Minibinder variants against a Holophagaceae mRNA interferase

Target, mRNA interferase from Holophagaceae: MTSDFQKCSRGEIWLLDWNPRRGSEQGGFRPGLIIQSDLGNHAEGARTTVVVPLTTQGRAYAFYVPIPKGKENGLPADSWANATQIFTVDKSRLTKRLGKATPVQMKALAEALSAVLDF

Starting binder, 70 residues: RSLVEQLVEKLKARGVSDEKIEEVAKDFEVMKKGKSDEEIAKALAEIKKKYSDPNIRKVLTQMAMALQLQ

The two are predicted to dock like this:
């Protein structure tokens, strides 16, 4: 399994397939932002990565990091990374690379995650 | 148990100097006067801009988050 799904990198935004969906409930495809280090992402035999989901239902909360829609990130709508939700996912769930968050956004997310996790 | 006491305790636990703790606490007391918890959480983001120390910034973020998680 050396497909593009195995070549994910930190800062990339991917459309994730969160378990099989029933018929018209295709709303289970949601963007996620890769936060795992590339040492882990690119390790031979590594089958998982770590993501934070993106939501269009964000608010001006400290744990929501704004990621407005832009051509470099490929998002269909203005979104927020929810730093309170940290998921280890099998790389097979990464269906389509949409783009990348900016370095400023990744720094903001790192700060939010650090606060959430008390690092 | 007050918000300011929690702020001071967390800053001390992260090794922030007493001088800086006093400065942050004064900013917080001035900022929170007459504000709801939602307004306080928003204003903490403004206070955070004054500080570059990651420990101070983290505690201010944690305080805002705590106010917003209910």
């Amino acid at each position: 399994m050396t497909s593009d799904f195995q070549k994910c990198s930190r800062g990339e935004i991917w459309l994730l397939d969160w378990n099989p969906r029933r018929g018209s409930e295709q709303g289970g495809f949601r963007p996620g932002l890769i936060i795992q280090s590339d040492l882990g992402n690119h390790a031979e035999g590594a089958r998982t990565t770590v993501v934070v989901p993106l939501t269009t239902q964000g608010r001006a909360y400290a744990f929501y990091v704004p990621i407005p829609k832009g051509k470099e990130n490929g998002l269909p709508a203005d979104s927020w990374a929810n730093a309170t939700q940290i998921f280890t996912v099998d790389k097979s769930r990464l269906t389509k690379r949409l783009g990348k968050a900016t370095p400023v956004q990744m720094k903001a997310l790192a700060e939010a995650l650090s606060a959430v996790l008390d690092f | 148990r007050s918000l300011v006491e929690q702020l001071v305790e967390k800053l001390k636990a992260r090794g922030v100097s007493d001088e800086k703790i006093e400065e942050v606490a004064k900013d917080f007391e001035v900022m929170k006067k007459g504000k709801s918890d939602e307004e306080i959480a928003k204003a903490l983001a403004e206070i955070k801009k004054k500080y570059s120390d990651p420990n101070i910034r983290k505690v201010l973020t944690q305080m805002a988050m705590a106010l917003q998680l209910q």

No binder here was made or assayed; all structures and binding effects are predictions.

Variant 1. Predicted binding after Arg14Asn + Lys58Leu + Gln68Asp was far worse than that of the reference, the starting binder. The binder's Arg14 had formed a salt bridge with target Asp118, its Lys58 had hydrogen-bonded to target Ser114, and both had bonded to the target's Phe119 backbone. Binder Gln68 had bonded to the target backbone at Ala60 and Ala62. The variant could not be placed reliably, so its new contacts were unknown.

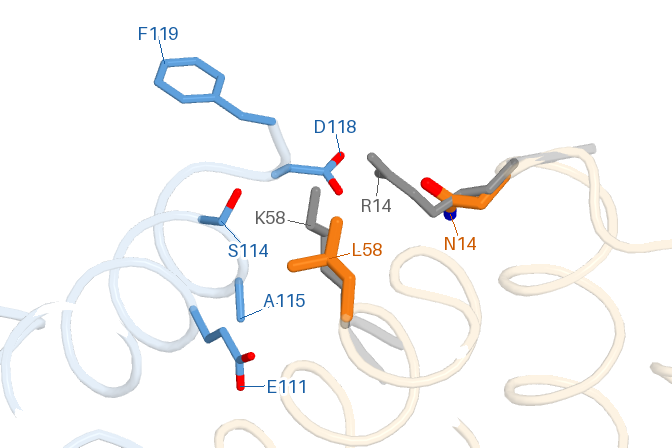
Lys58Leu and Arg14Asn overlaid on the reference pose near target Ser114, Asp118 and Phe119, with old side chains gray, new ones orange and target residues blue. These views use one predicted model apiece and draw its polar contacts as dashes; the text follows the consensus of the predictions, so the two can differ.

Variant 2. Carrying Arg14Lys + Lys58Tyr + Ala64Val + Gln68Arg, the binder formed a much weaker predicted interaction than the reference. The same hydrogen-bonding side chains were replaced, and binder Ala64, which had grazed target Ala62, was enlarged. No dependable complex emerged to show which edit mattered.

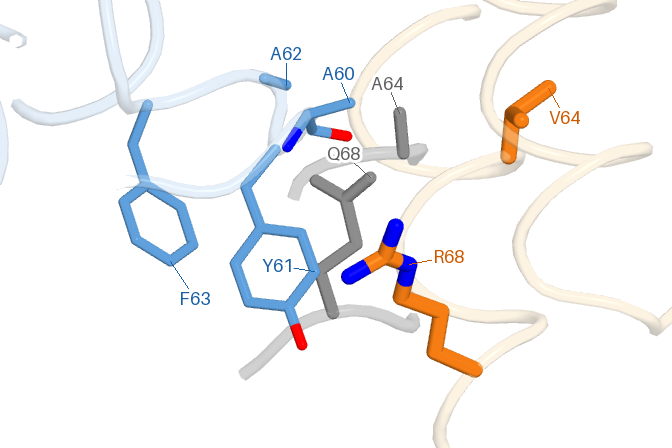
Gln68Arg and Ala64Val overlaid on the reference pose beside target Ala60 to Phe63.

Variant 3. The Lys58Gln + Thr61Phe + Gln62Tyr + Met65Leu variant was expected to bind far less tightly than the reference. All four original side chains, on the binder's fourth helix, had rested against Ala115 in a target helix. Crowding there was plausible, but the variant's placement was too uncertain to confirm it.

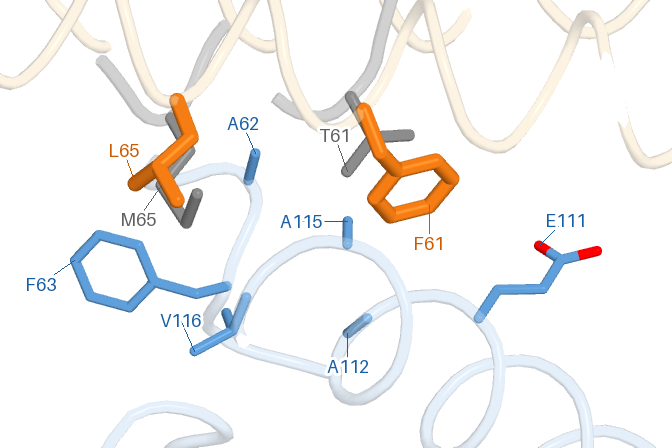
Met65Leu and Thr61Phe near target Phe63, Ala115 and Val116.

Variant 4. The computed verdict on Arg57Ile + Gln62Leu + Leu69Lys was sharply reduced binding. Binder Gln62 had hydrogen-bonded to target Asp118 and the Ala115 backbone, which a leucine side chain cannot do. The edits also removed the binder's positive charge near target Glu111 and added one where Leu69 had met target Phe63. Either might have contributed, though no reliable arrangement was found.

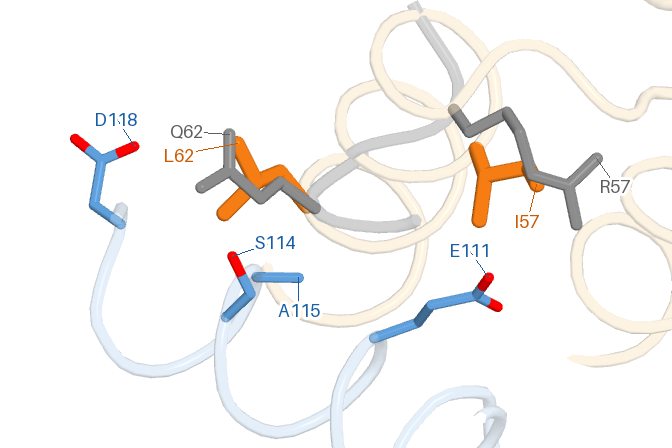
Gln62Leu and Arg57Ile near target Glu111, Ala115 and Asp118.

Variant 5. In the Met65Tyr + Gln68Gly + Leu69Gly variant, the modelled bond with the target was about as strong as in the reference. Binder Met65 had lain against target Ala62, Phe63, Ala115 and Val116; tyrosine kept Phe63 and Val116 and reached Thr84. The glycines only brushed the target, and Gln68's hydrogen bonds disappeared. The binder shifted, bringing its Ala41 and Lys42 against the target's Ala60–Tyr61 loop segment, which may have compensated. The starting binder remained the reference.

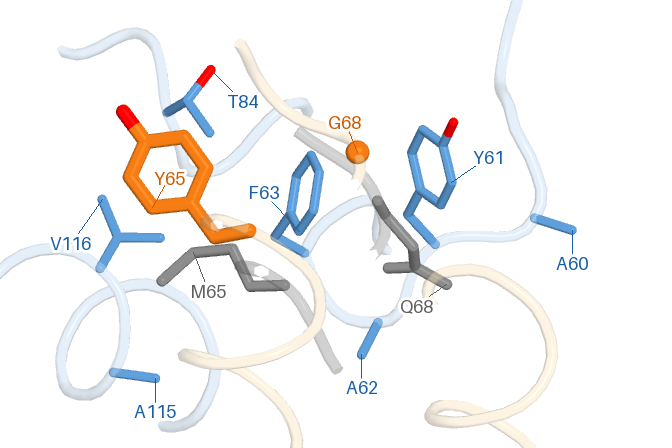
Met65Tyr and Gln68Gly with target Ala60 to Phe63, Thr84 and Val116.

Variant 6. Predicted binding after Gln6Met + Asp37Asn + Lys58Val was better than that of the reference. Binder positions 6 and 37 made no lasting contact. Val58 gave up lysine's hydrogen bonds and its reach to target Phe119 but stayed against target Ser114 and Ala115. Binder Lys48 gained a salt bridge with target Glu111 and binder Arg57 settled against that residue, while binder Met65 lost target Phe63. The compact valine may have helped the helices seat, although it was not tried alone. This variant became the reference.

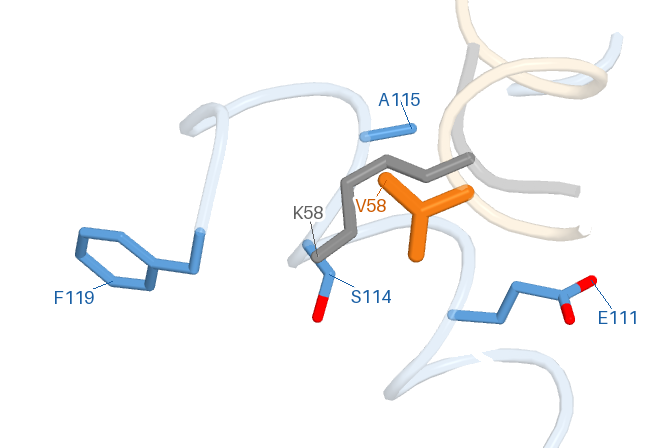
Lys58Val with target Glu111, Ser114, Ala115 and Phe119.

Variant 7. Carrying Thr61Phe + Met65Ile + Gln68Ser, the binder was predicted to interact far more weakly than the reference. Its Thr61 had touched target Ala115, its Met65 target Ala115 and Val116, and its Gln68 the target loop. The binder's position was left unresolved. Phe61 had now appeared in two large predicted losses, suggesting that a ring was too bulky there, though other edits accompanied it each time.

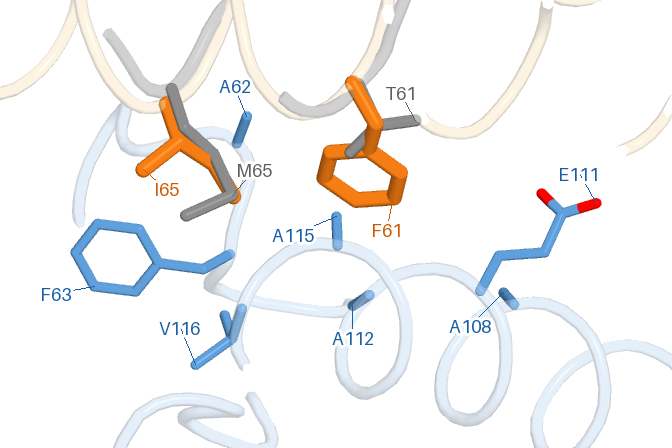
Thr61Phe and Met65Ile near target Ala62, Ala112, Ala115 and Val116.

Variant 8. The Lys12Arg + Arg14Asn + Ile47Leu + Thr61Ile variant was expected to bind more tightly than the reference. Binder Thr61 had met only target Ala115; isoleucine also reached Ala62 and Glu111, linking the target's loop and helix. Binder Ala41 and Leu44 joined that loop, and binder Val58 reached target Glu111. The added nonpolar contact probably outweighed the loss of the binder's Arg14 bonds, Lys48 salt bridge and Leu69 contact with target Phe63. Binder positions 12 and 47 stayed off the interface. All four edits entered the reference.

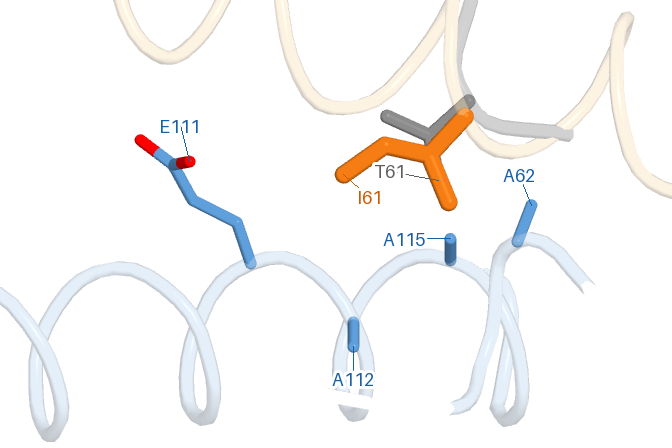
Thr61Ile with target Ala62, Glu111, Ala112 and Ala115.

Variant 9. The computed verdict on Gln62Asn + Ala64Ser + Gln68Glu was greatly reduced binding, with no trustworthy placement. Asparagine shortened the binder side chain that had reached target Ala115 and Asp118, and serine put a hydroxyl near target Ala62. Glutamate lacks the amide hydrogens that binder Gln68 could offer the loop backbone, a possible cost without a compensating shift like that in variant 5.

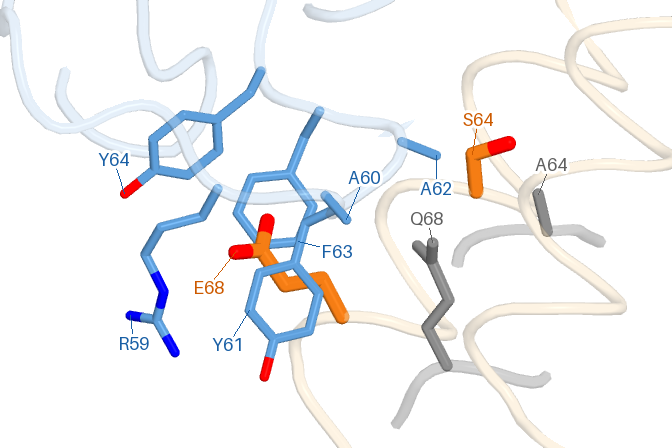
Gln68Glu and Ala64Ser overlaid on the reference pose beside target Arg59 to Tyr64.

Variant 10. In the Lys32Glu + Ala45Gln + Ile61Thr variant, the modelled bond was far weaker than in the reference, and the complex was poorly defined. Only Ile61 of the three binder residues had consistently touched the target, at Ala62, Glu111 and Ala115. Returning to the smaller, polar threonine was the likeliest cause, in line with variant 8, but the other edits could not be excluded.

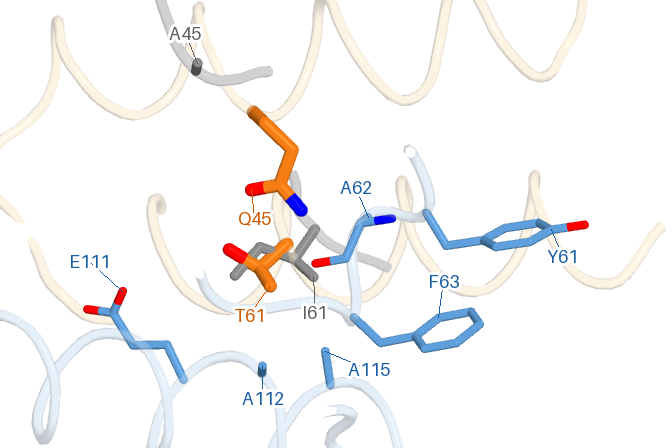
Ile61Thr and Ala45Gln overlaid on the reference pose near target Ala62, Glu111 and Ala115.

Variant 11. Predicted binding after Ser2Thr + Val4Ile + Ala25Val was roughly on par with that of the reference. These modest enlargements, at the binder's N-terminus and in its first two helices, involved no persistent target contact before or after. They were not kept.

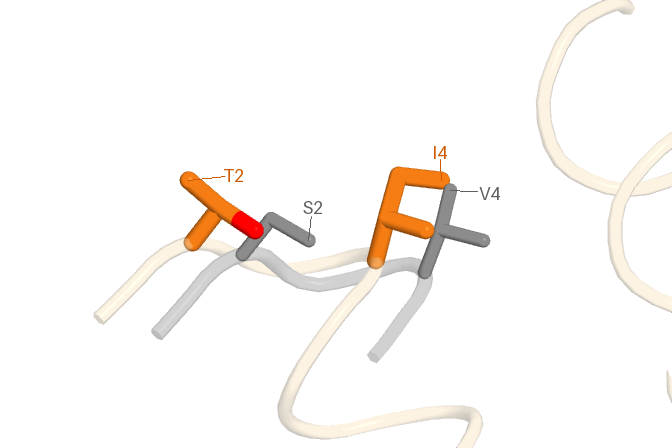
Ser2Thr and Val4Ile, with no target residue near enough to draw.

Variant 12. Carrying Lys10Phe + Leu44Phe + Met65Phe, the binder formed a far weaker predicted interaction than the reference. Its Lys10 had by then paired with target Asp118, a salt bridge unavailable to phenylalanine. Its Leu44 had leaned on target Ala62, and its Met65 on target Phe63, Ala115 and Val116. Rigid rings may have fitted poorly together, but no credible binding geometry was available to check.

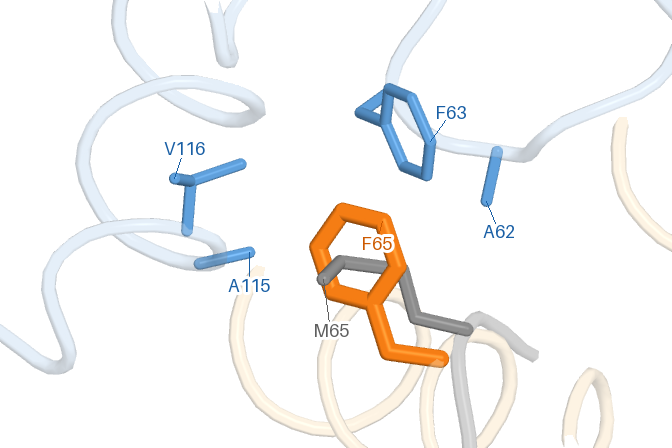
Met65Phe overlaid on the reference pose with target Ala62, Phe63, Ala115 and Val116.

Variant 13. The Arg57Met + Met63Phe + Met65Tyr + Gln68Glu variant was expected to bind much less tightly than the reference and could not be positioned with confidence. It removed binder Arg57's salt bridge with target Glu111 and again made binder position 68 acidic; binder Met63 had been off the interface. Tyr65 had been tolerated in variant 5, perhaps because the neighboring glycines let the binder shift.

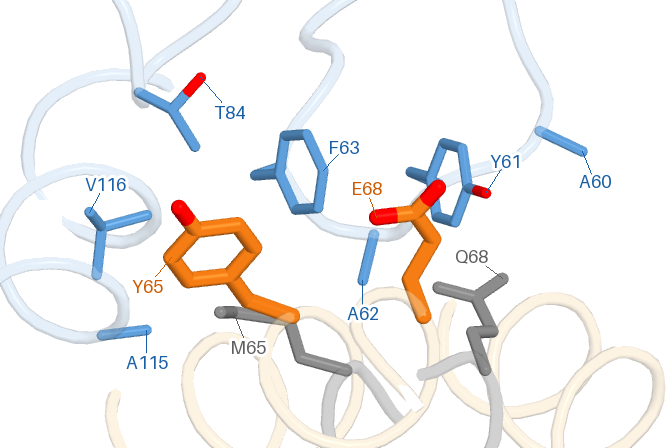
Met65Tyr and Gln68Glu overlaid on the reference pose near target Ala60 to Phe63 and Val116.

Variant 14. The computed verdict on Arg1Met + Asn14Arg + Gly34Leu was improved binding. Binder Asn14 had made no regular contact, whereas the longer arginine again hydrogen-bonded to the backbone of Phe119, the target's last residue. This was the most direct explanation, since binder positions 1 and 34 stayed clear of the target and binder Met65 lost target Ala115. The variant became the reference.

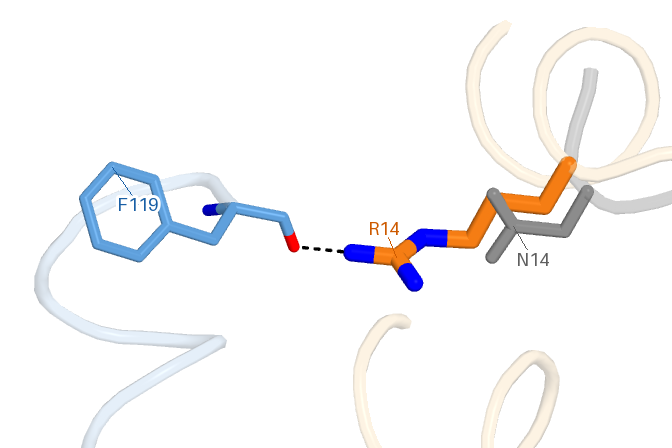
Asn14Arg with target Phe119.

Variant 15. In the Glu38Tyr + Leu44Glu + Leu69Ile variant, the modelled bond was much weaker than in the reference. Binder Glu38 and Leu44 had sat against target Ala60 and Ala62, respectively, but their replacements only skimmed them. Binder Ile69 lost leucine's contact with target Tyr61. The hold on the loop thus loosened at every edited site, and a charge beside nonpolar Ala62 was probably unfavorable.

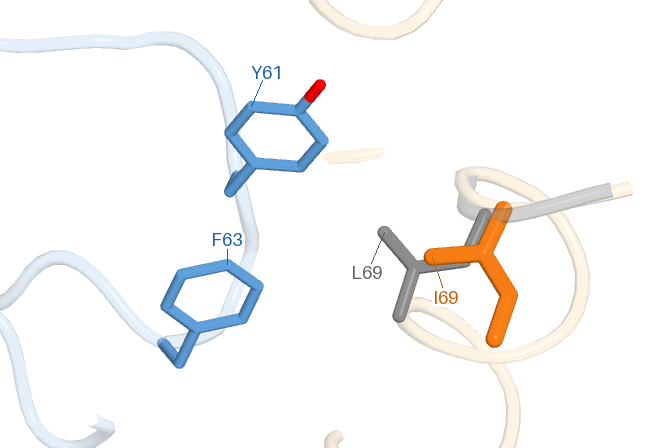
Leu69Ile with target Tyr61 and Phe63.

Variant 16. Predicted binding after Ala41Tyr + Gln62Tyr + Leu69Phe was better than that of the reference. Binder Ala41 had touched only target Ala60; tyrosine covered Ala60, Tyr61 and Ala62 and hydrogen-bonded to the target's Tyr64 backbone. Binder Phe69 added target Phe63 to leucine's contact with Tyr61. Binder Tyr62 lost glutamine's hydrogen bonds but lay against target Ala115 and Asp118. Binder Asn37 moved from target Ala60 to bond with Tyr61, and binder Ile61 reached target Ala112. Broader aromatic coverage probably helped, though no edit was isolated. All three were kept.

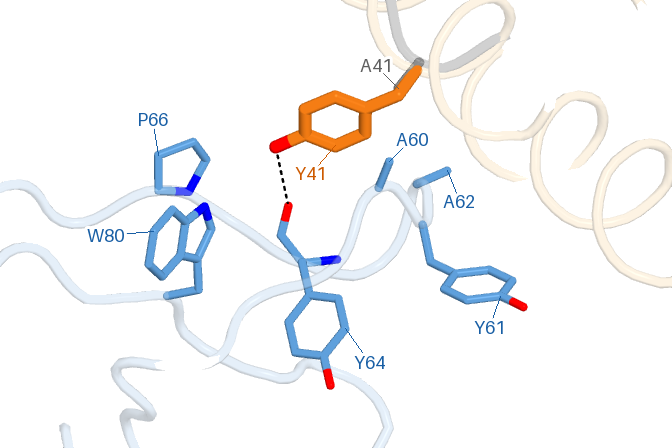
Ala41Tyr with target Ala60, Tyr61, Ala62, Tyr64, Pro66 and Trp80.

Variant 16 was the best design overall, with a confidently modelled interface and far better predicted binding than the start. It accumulated the edits of variants 6, 8, 14 and 16, with position 14 back at arginine.

Final binder: MSLVEMLVEKLRARGVSDEKIEEVAKDFEVMKKLKSNEEIYKALAELKKKYSDPNIRVVLIYMAMALQFQ

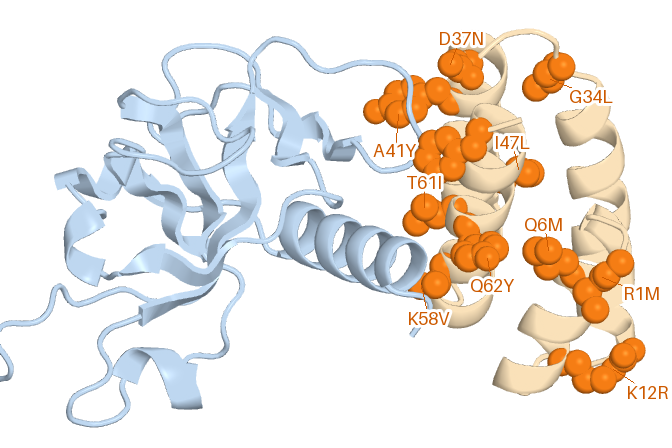
The final complex, with the target pale blue, the binder pale orange and side chains that differ from the start as orange spheres.

The predictions favored a binder that spanned the target's Ala60–Phe63 loop and Glu111–Val116 helix. Against the helix, they favored compact nonpolar Val58 and Ile61, flexible Met65 and, in the final context, Tyr62. Against the loop, they favored aromatic Tyr41 and Phe69, nonpolar Leu44, and the hydrogen-bonding amides Asn37 and Gln68. Long, positive binder side chains served the edges: Arg57 at target Glu111, Lys10 at target Asp118 and Arg14 at the target's Phe119 backbone.

Changes to avoid were a ring or a return to threonine at binder position 61, a charge at 68, and an acid or ring at 44. Replacing the binder's Met65 or Gln68 held even only once, when the whole binder shifted. Because edits always came in groups, these preferences remained inferences about predicted binding.